# Editing a minibinder against ubiquitin-conjugating enzyme E2 variant 2

The target is ubiquitin-conjugating enzyme E2 variant 2, from Protostomia.

Target sequence: MASNSYKVPRNFQLLRELEEAEKGCGDGSISWGLLHADDMQLNCWSCLIIGPPGTNFENRVYTLILECGVNYPIEPPSAKFVTKIRMKEVNDQTGVVDLRLLHMQSRSNSSPYSINGVLQEIRNAMTSKENRKLSQPPEGSSF

Starting binder: MEEEEYEELLEEYSRLFNRFVKRALRRVRKSGDKKAERKLKKKIKEMRKNMKEDFKEVIEEQQ

Structure prediction before any mutation:
């Protein structure tokens, strides 16, 4: 691509991310899409993470809702698990993810957040020593 | 931002937006809710009108 990286408008980035979701990406361990197809604010996203191998999460399907606010992608989306999970970074009563506890690359440089990036960081956190120790709620239960 | 790159980005933005709204309109029309369809069309018109302004905000941040 061209010589300089550009920030694009919020809606443009989210439309690019919607196209990326339709094409599929990576090894299939993460996916995302609009929660409601007519959400003109491009606000609410239904997302899925497959638990990493070698962890208590292995092969479990986790559904999350991400909300991209008006300041996205300068600010990260909010994230909330629908599928019950025990993680250091996740409130075990509500499913809300505390993104401040994740190692988010955008915090240390000027790169904007992305849905793919946030989901990757959440999945990466599942492999931490702390999270590997946590016994998990019944597979498929919901908050 | 170079003029050529801006025009390419704006063209991409428009293409992606048009694909998205086509699907959104199809979904709402199938529901039969005429009030929702009118509201959606009004929002689409507003968003299309604002696409260049969206870029103006981003370009100003790069200056």
């Amino acid at each position: 691509m061209a010589s300089n990286s550009y920030k694009v408008p919020r809606n443009f980035q989210l439309l690019r991310e919607l196209e990326e979701a339709e094409k599929g990406c990576g090894d299939g361990s993460i996916s995302w899409g609009l929660l409601h197809a007519d959400d003109m604010q491009l606000n609410c996203w239904s997302c899925l993470i497959i638990g990493p191998p070698g962890t208590n999460f292995e092969n479990r399907v986790y559904t999350l809702i991400l909300e991209c606010g008006v300041n996205y992608p300068i600010e990260p989306p909010s994230a909330k698990f629908v599928t019950k999970i025990r993680m250091k970074e996740v409130n075990d009563q509500t499913g809300v993810v505390d993104l401040r506890l994740l190692h988010m690359q955008s915090r240390s440089n000027s790169s904007p957040y992305s849905i793919n990036g946030v989901l990757q960081e959440i999945r990466n956190a599942m492999t931490s020593k702390e999270n590997r120790k946590l016994s998990q709620p019944p597979e498929g239960s919901s908050f | 931002m170079e003029e050529e790159e801006y025009e390419e980005l704006l063209e991409e933005y428009s293409r992606l937006f048009n694909r998205f709204v086509k699907r959104a309109l199809r979904r709402v029309r199938k529901s039969g809710d005429k009030k929702a369809e009118r509201k959606l069309k009004k929002k689409i018109k507003e968003m299309r009108k604002n696409m260049k302004e969206d870029f103006k905000e981003v370009i100003e941040e790069q200056q």

Every structure and every verdict on binding here comes from computation, not measurement.

## 1. E2I and F20Y

The binder's Glu2 has no lasting contact, while Phe20, on its first helix, nestles among the target's Leu15, Leu18, Leu34, Met40 and Leu42. Do E2I and F20Y tend to improve or spoil predicted binding?

They seem to do neither, so the starting design remains the parent. Tyr20 keeps the hydrophobic contacts and adds hydrogen bonds to the target backbone at Ala37 and Asp39, while Ile2 grazes the target's Tyr6. The new bonds may only repay the cost of taking a hydroxyl out of water.

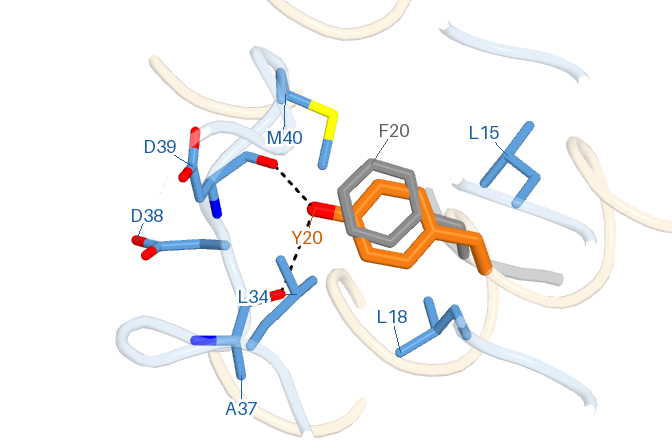
F20Y, with the old side chain gray, the new one orange, and target residues including Leu15, Ala37 and Asp39 blue. These views use one predicted model apiece and draw its polar contacts as dashes; the text goes by what most predictions agree on, which may be fewer bonds.

## 2. E5S and L16Q

On the first helix, Glu5 rests against the target's Tyr6, and Leu16 against its Phe12, Leu15, Arg16 and Glu19. Do E5S and L16Q push predicted affinity up or down?

Down, by a long way. The mutant cannot be placed reliably on the target, so its contacts are unknown. A polar amide plausibly suits Phe12 and Leu15 poorly, though E5S may contribute.

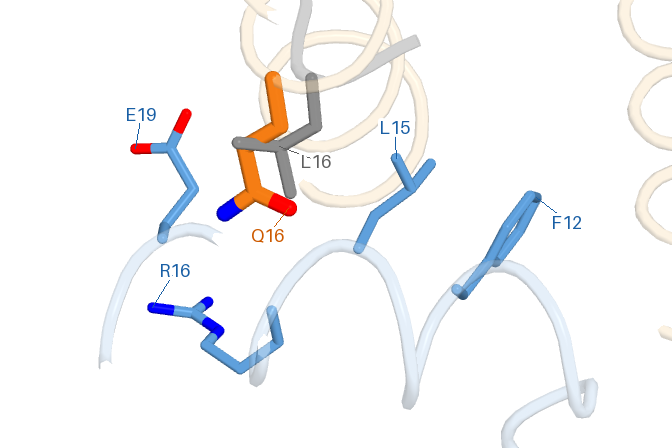
L16Q beside the target's Phe12, Leu15, Arg16 and Glu19.

## 3. R19Q and F20W

The binder's Arg19 forms salt bridges with the target's Glu19 and Glu22, and Phe20 occupies the leucine-rich patch. What do R19Q and F20W mean for target engagement?

Much weaker engagement is predicted. Gln19 only brushes the target's Glu19. Trp20 misses Leu34, and the binder's Met47 loses the target's Met40. The larger ring may sit badly in the patch, but its effect cannot be separated from that of the lost charge.

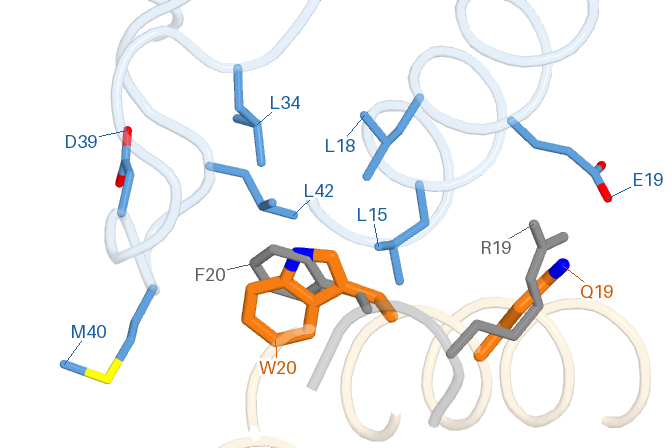
F20W and R19Q near the target's Leu15, Leu18, Glu19, Leu34 and Met40.

## 4. Y13H and D54N

Tyr13, on the first helix, lies against the target's Pro9, Asn11, Phe12 and Leu15. Asp54, on the second, also touches Pro9. Does the mutant with Y13H and D54N represent an improvement?

No, it is predicted to be a large regression, with no trustworthy bound arrangement. Histidine is smaller and more polar than tyrosine and may cover this mostly nonpolar surface less well. The share due to D54N is unknown.

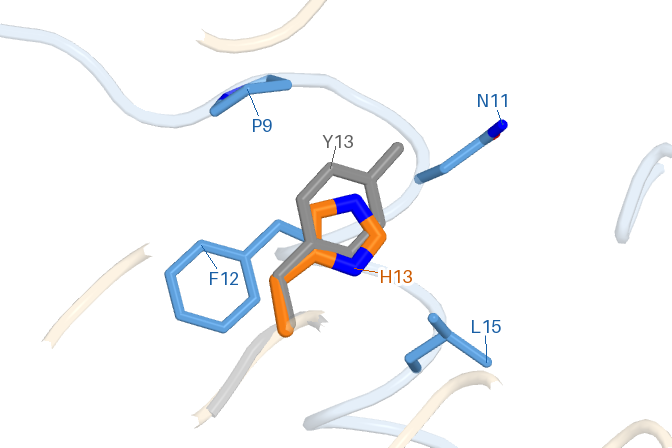
Y13H with the target's Pro9, Asn11, Phe12 and Leu15.

## 5. Y13W and F55L

The binder's Tyr13 shares the target's Pro9 and Phe12 with Phe55 of the second helix. Is a mutant with Y13W and F55L worth synthesizing for tighter binding?

No, it is expected to bind worse. Trp13 keeps Pro9 and Phe12 but loses Asn11 and Leu15, and Leu55 makes no lasting contact. The binder's Met51 now reaches Leu15, apparently without making up the difference. Shape may matter more than ring size at position 13.

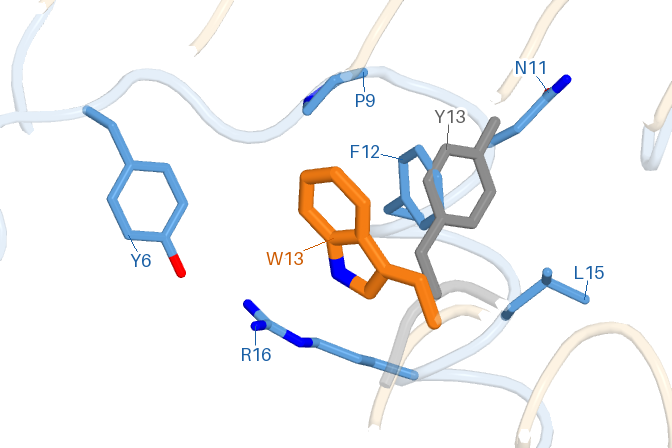
Y13W amid the target's Pro9, Asn11, Phe12 and Leu15.

## 6. M47L and F55Y

On the second helix, Met47 touches the target's Met40, and Phe55 its Pro9 and Phe12. Do M47L and F55Y tend to improve or spoil binding?

They spoil predicted binding badly. Leu47 still meets Met40, but Tyr55 has no stable hold on the target, and the binder's Val58 loses the target's Lys7. These changes hardly explain so large a drop. A branched side chain or an added hydroxyl may disturb how the helices sit.

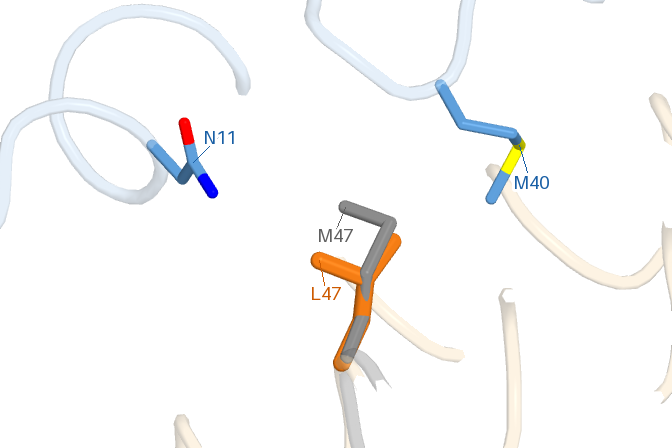
M47L near the target's Asn11 and Met40.

## 7. L16Q and F20I

The binder's Leu16 and Phe20 lie one helical turn apart, both touching the target's Leu15, with Phe20 extending to Leu34 and Met40. Do L16Q and F20I move affinity up or down?

Sharply down, in the prediction, and no dependable binding position emerges. Both mutants carrying L16Q fare this way, which casts suspicion on glutamine without isolating it. Isoleucine may also be too short to fill the space Phe20 occupies.

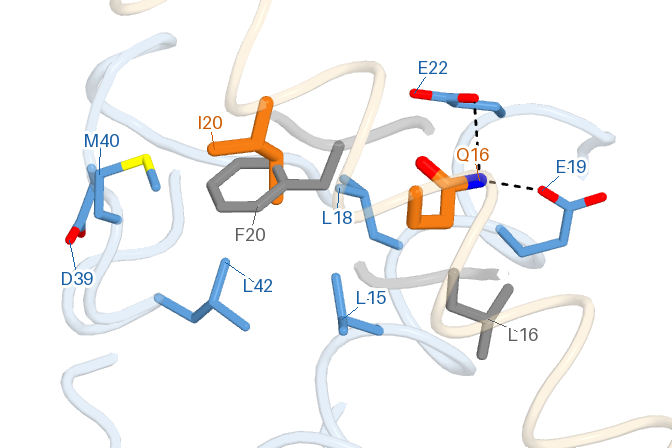
F20I and L16Q with the target's Leu15, Leu18, Glu19, Met40 and Leu42.

## 8. R19S and E61Q

The binder's Arg19 pairs with the target's Glu19 and Glu22, while Glu61, late in the second helix, skims its Lys7 and Ile74. What follows for engagement from R19S and E61Q?

Probably no change, by the prediction, and the parent stays. Ser19 gives up the salt bridges, and Gln61 forms a hydrogen bond to the backbone of Lys7. Either Arg19 is dispensable or the new bond offsets it, so its loss alone seems unlikely to explain mutant 3.

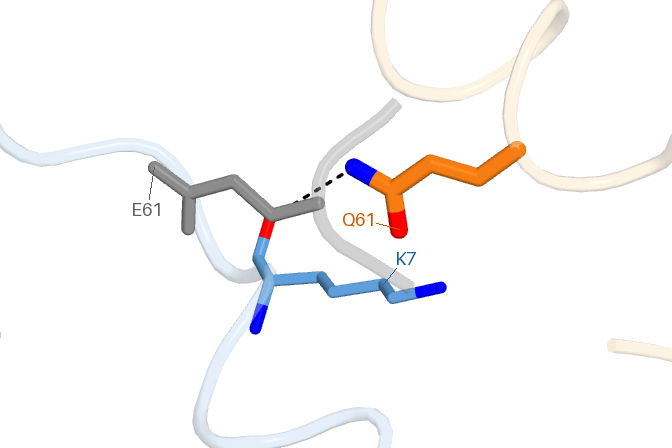
E61Q beside the target's Lys7, with the old binder laid onto the new pose.

## 9. V28A and V58L

Val28, on the first helix, touches the target's Asp38. Val58, on the second, lies along its Lys7, Val8 and Pro9. Do V28A and V58L amount to an improvement?

Yes, predicted binding improves, and this mutant becomes the parent. Ala28 leaves Asp38, and Leu58 keeps only Pro9. The binder's Met47 gains the target's Leu15 and Leu42, while Phe17 and Phe55 lose their target contacts. The binder may settle into a better fit, but neither edit can claim the credit alone.

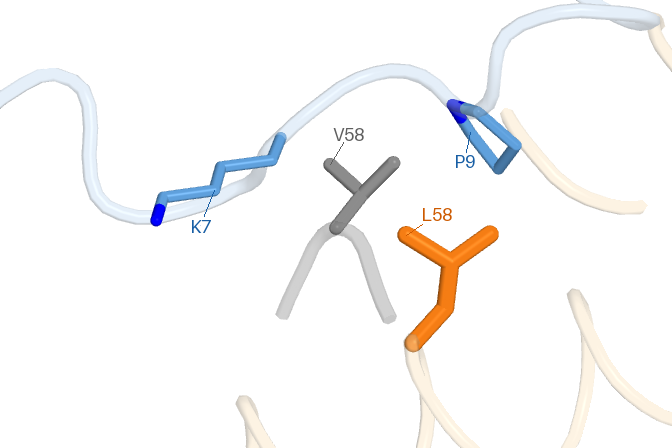
V58L near the target's Lys7 and Pro9, with the old binder laid onto the new pose.

## 10. R27L and M47Y

In this parent, Arg27 on the first helix touches the target's Ala37 and hydrogen bonds to its backbone. Met47 reaches the target's Leu15, Met40 and Leu42. Are R27L and M47Y worth making for tighter binding?

No, the expected binding is far worse. Leu27 cannot make that bond and scarcely meets Ala37. Tyr47 contacts Asn11 and Met40 but neither leucine, suggesting that a rigid ring cannot follow methionine's path.

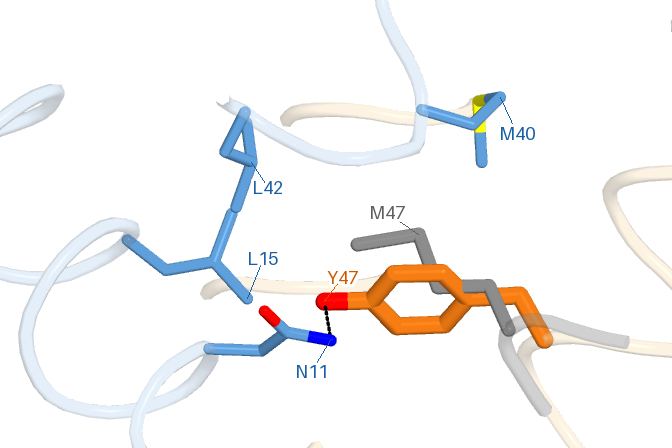
M47Y among the target's Asn11, Leu15, Met40 and Leu42.

## 11. R27Y and L40V

Arg27 holds the target's Ala37 backbone, and Leu40, on the second helix, leans on the target's Met40. Do R27Y and L40V tend to help or harm binding?

They are predicted to harm it. Tyr27 and Val40 keep their neighbours, but the hydrogen bond from position 27 disappears, with the binder's Arg23 bonding to Ala37 instead. Phe20 loses the target's Leu34, and Met47 loses Leu15 and Met40, so looser hydrophobic packing may be the cause.

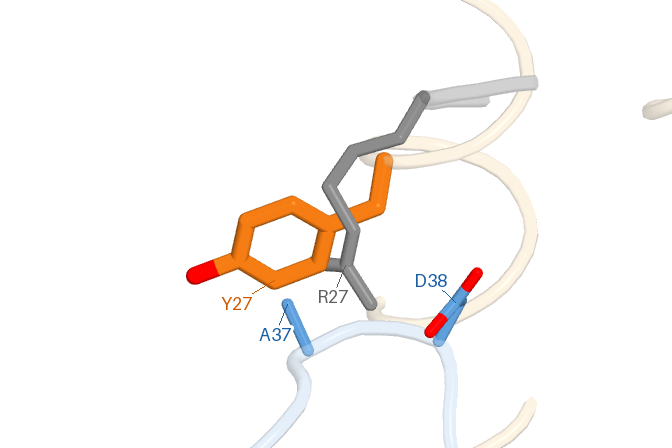
R27Y beside the target's Ala37 and Asp38.

## 12. E5M and E12D

The binder's Glu5 now just grazes the target's Tyr6. Glu12, also on the first helix, touches the target's Phe12 and forms a salt bridge with its Arg16. Do E5M and E12D send affinity up or down?

Predicted affinity goes far down. Met5 settles against Tyr6, which the binder's Met1 leaves. Asp12 keeps Phe12 but loses the salt bridge, presumably for lack of reach. Whether that accounts for the drop is unclear.

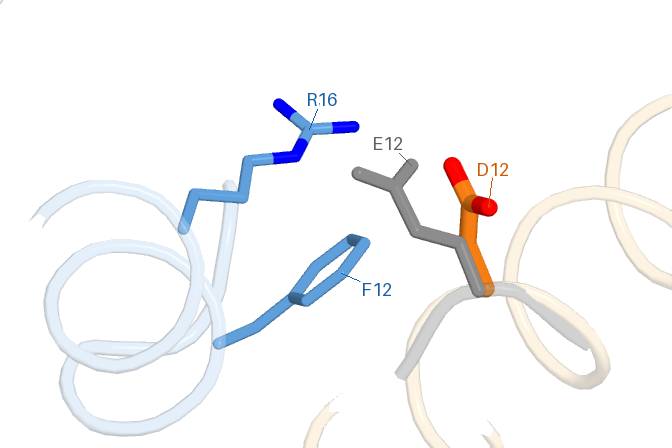
E12D with the target's Phe12 and Arg16.

## 13. L9I and I59Y

Leu9, on the first helix, contacts the target's Tyr6 and Phe12, while Ile59, on the second, has no regular target partner. What is the consequence of L9I and I59Y for engagement?

Stronger engagement is predicted, and this mutant becomes the parent. Ile9 keeps the same partners, Tyr59 stays clear of the target, and Leu58 gains Tyr6. The contacts do little to explain the gain. The binder's Glu12 even loses its salt bridge to Arg16, so that bridge appears nonessential.

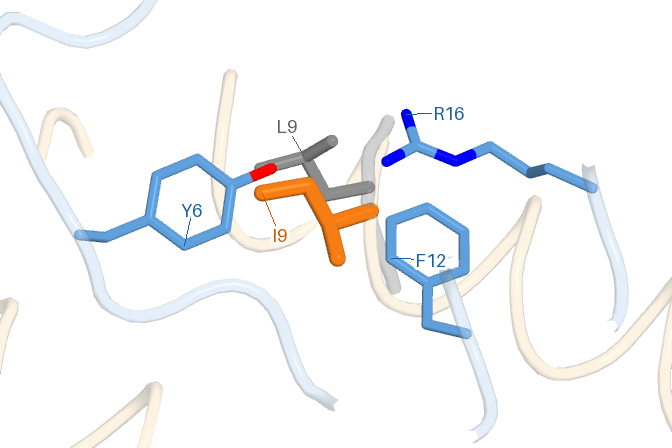
L9I near the target's Tyr6, Phe12 and Arg16.

## 14. E12L and R19N

The binder's Glu12 touches the target's Phe12 but sits near the like-charged Glu19, and the binder's Arg19 pairs with Glu22. Is the mutant with E12L and R19N an improvement?

No, the prediction is a large regression. Neither new residue holds the target. The binder's Arg15 also loses its salt bridge to Glu19, Tyr13 loses Pro9, and Arg27 loses its bond to Ala37. Any relief from charge repulsion seems outweighed by this wider loosening.

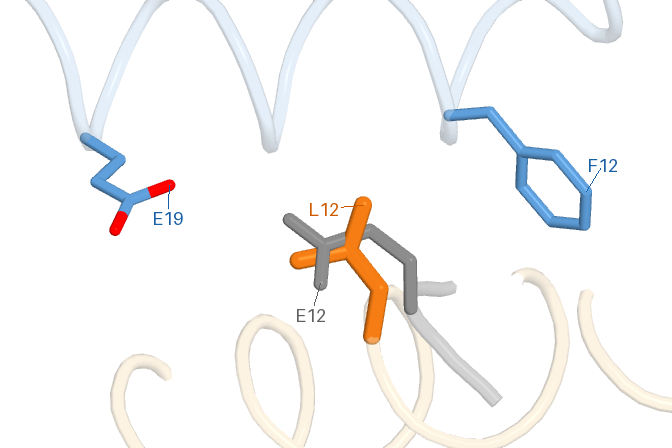
E12L beside the target's Phe12 and Glu19.

## 15. M47I and L58I

The binder's Met47 spans the target's Leu15, Met40 and Leu42, and Leu58 touches its Tyr6 and Pro9. Are M47I and L58I worth synthesizing?

No, binding is modelled as much worse. Ile47 retains only Met40 and Ile58 only Pro9, while Arg15 and Arg27 lose their polar links to the target. A new salt bridge from Glu61 to the target's Lys7 does not rescue it. Isoleucine branches near the backbone and probably lacks the reach.

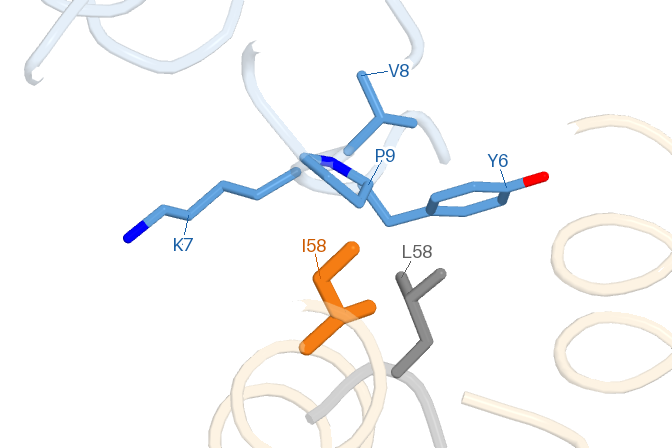
L58I along the target's Tyr6, Lys7, Val8 and Pro9.

## 16. R27K and M47R

The binder's Arg27 bonds to the target's Ala37 backbone, and Met47 sits against its Leu15, Met40 and Leu42. Do R27K and M47R tend to improve or spoil binding?

They are predicted to spoil it severely. Lys27 touches Ala37 without the hydrogen bond, so positive charge alone seems insufficient. Arg47 trades the hydrophobic contacts for a hydrogen bond to the target's Gln41, probably because a charge is poorly accommodated among nonpolar side chains.

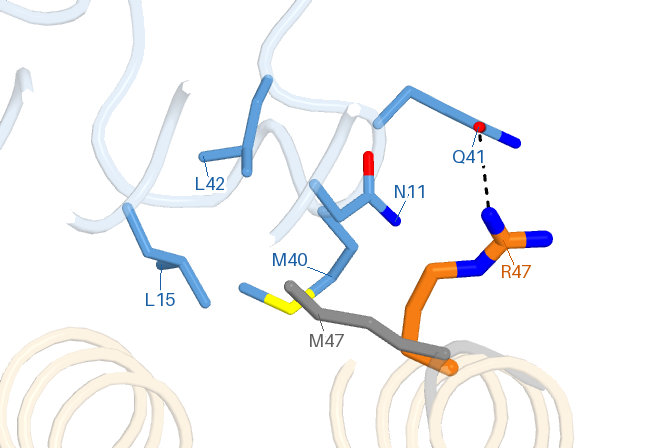
M47R with the target's Leu15, Met40, Gln41 and Leu42.

## What this target wants from a binder

The best design is mutant 13, which carries L9I, V28A, V58L and I59Y. It is predicted to bind better than the start, with a confidently modelled interface.

Final binder: MEEEEYEEILEEYSRLFNRFVKRALRRARKSGDKKAERKLKKKIKEMRKNMKEDFKELYEEQQ

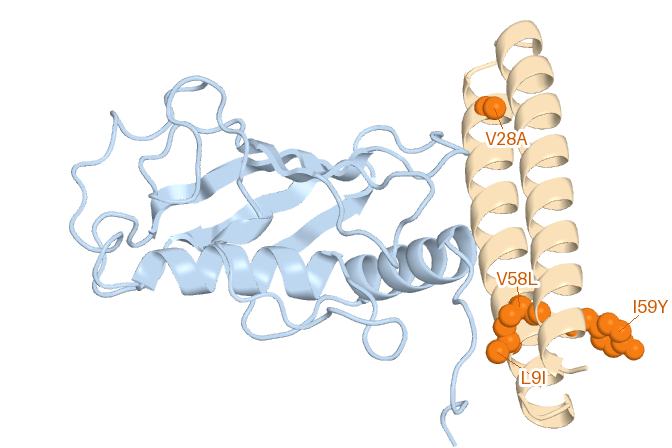
The whole final complex, with the target pale blue, the binder pale orange, and side chains that differ from the start as orange spheres.

The predictions favor a hydrophobic core fitted closely by shape, although paired edits leave each position's role an inference. The binder's Tyr13 and Leu16 cover the target's Phe12 and Leu15. Position 20 suits phenylalanine, and apparently tyrosine, against Leu15, Leu18, Leu34, Met40 and Leu42. Position 47 favors long, flexible, uncharged methionine, and the binder's Ile9 and Leu58 extend the packing to the target's Tyr6.

Around that core, the predictions favor Arg27 for the target's Ala37 backbone, glutamate at binder position 12, and arginines facing the target's Glu19 and Glu22, though Arg19 may be replaceable.

They argue against glutamine at 16, histidine or tryptophan at 13, tryptophan or isoleucine at 20, and branched, aromatic or charged replacements at 47. An added hydrogen bond or salt bridge does not appear to make up for disturbed hydrophobic packing.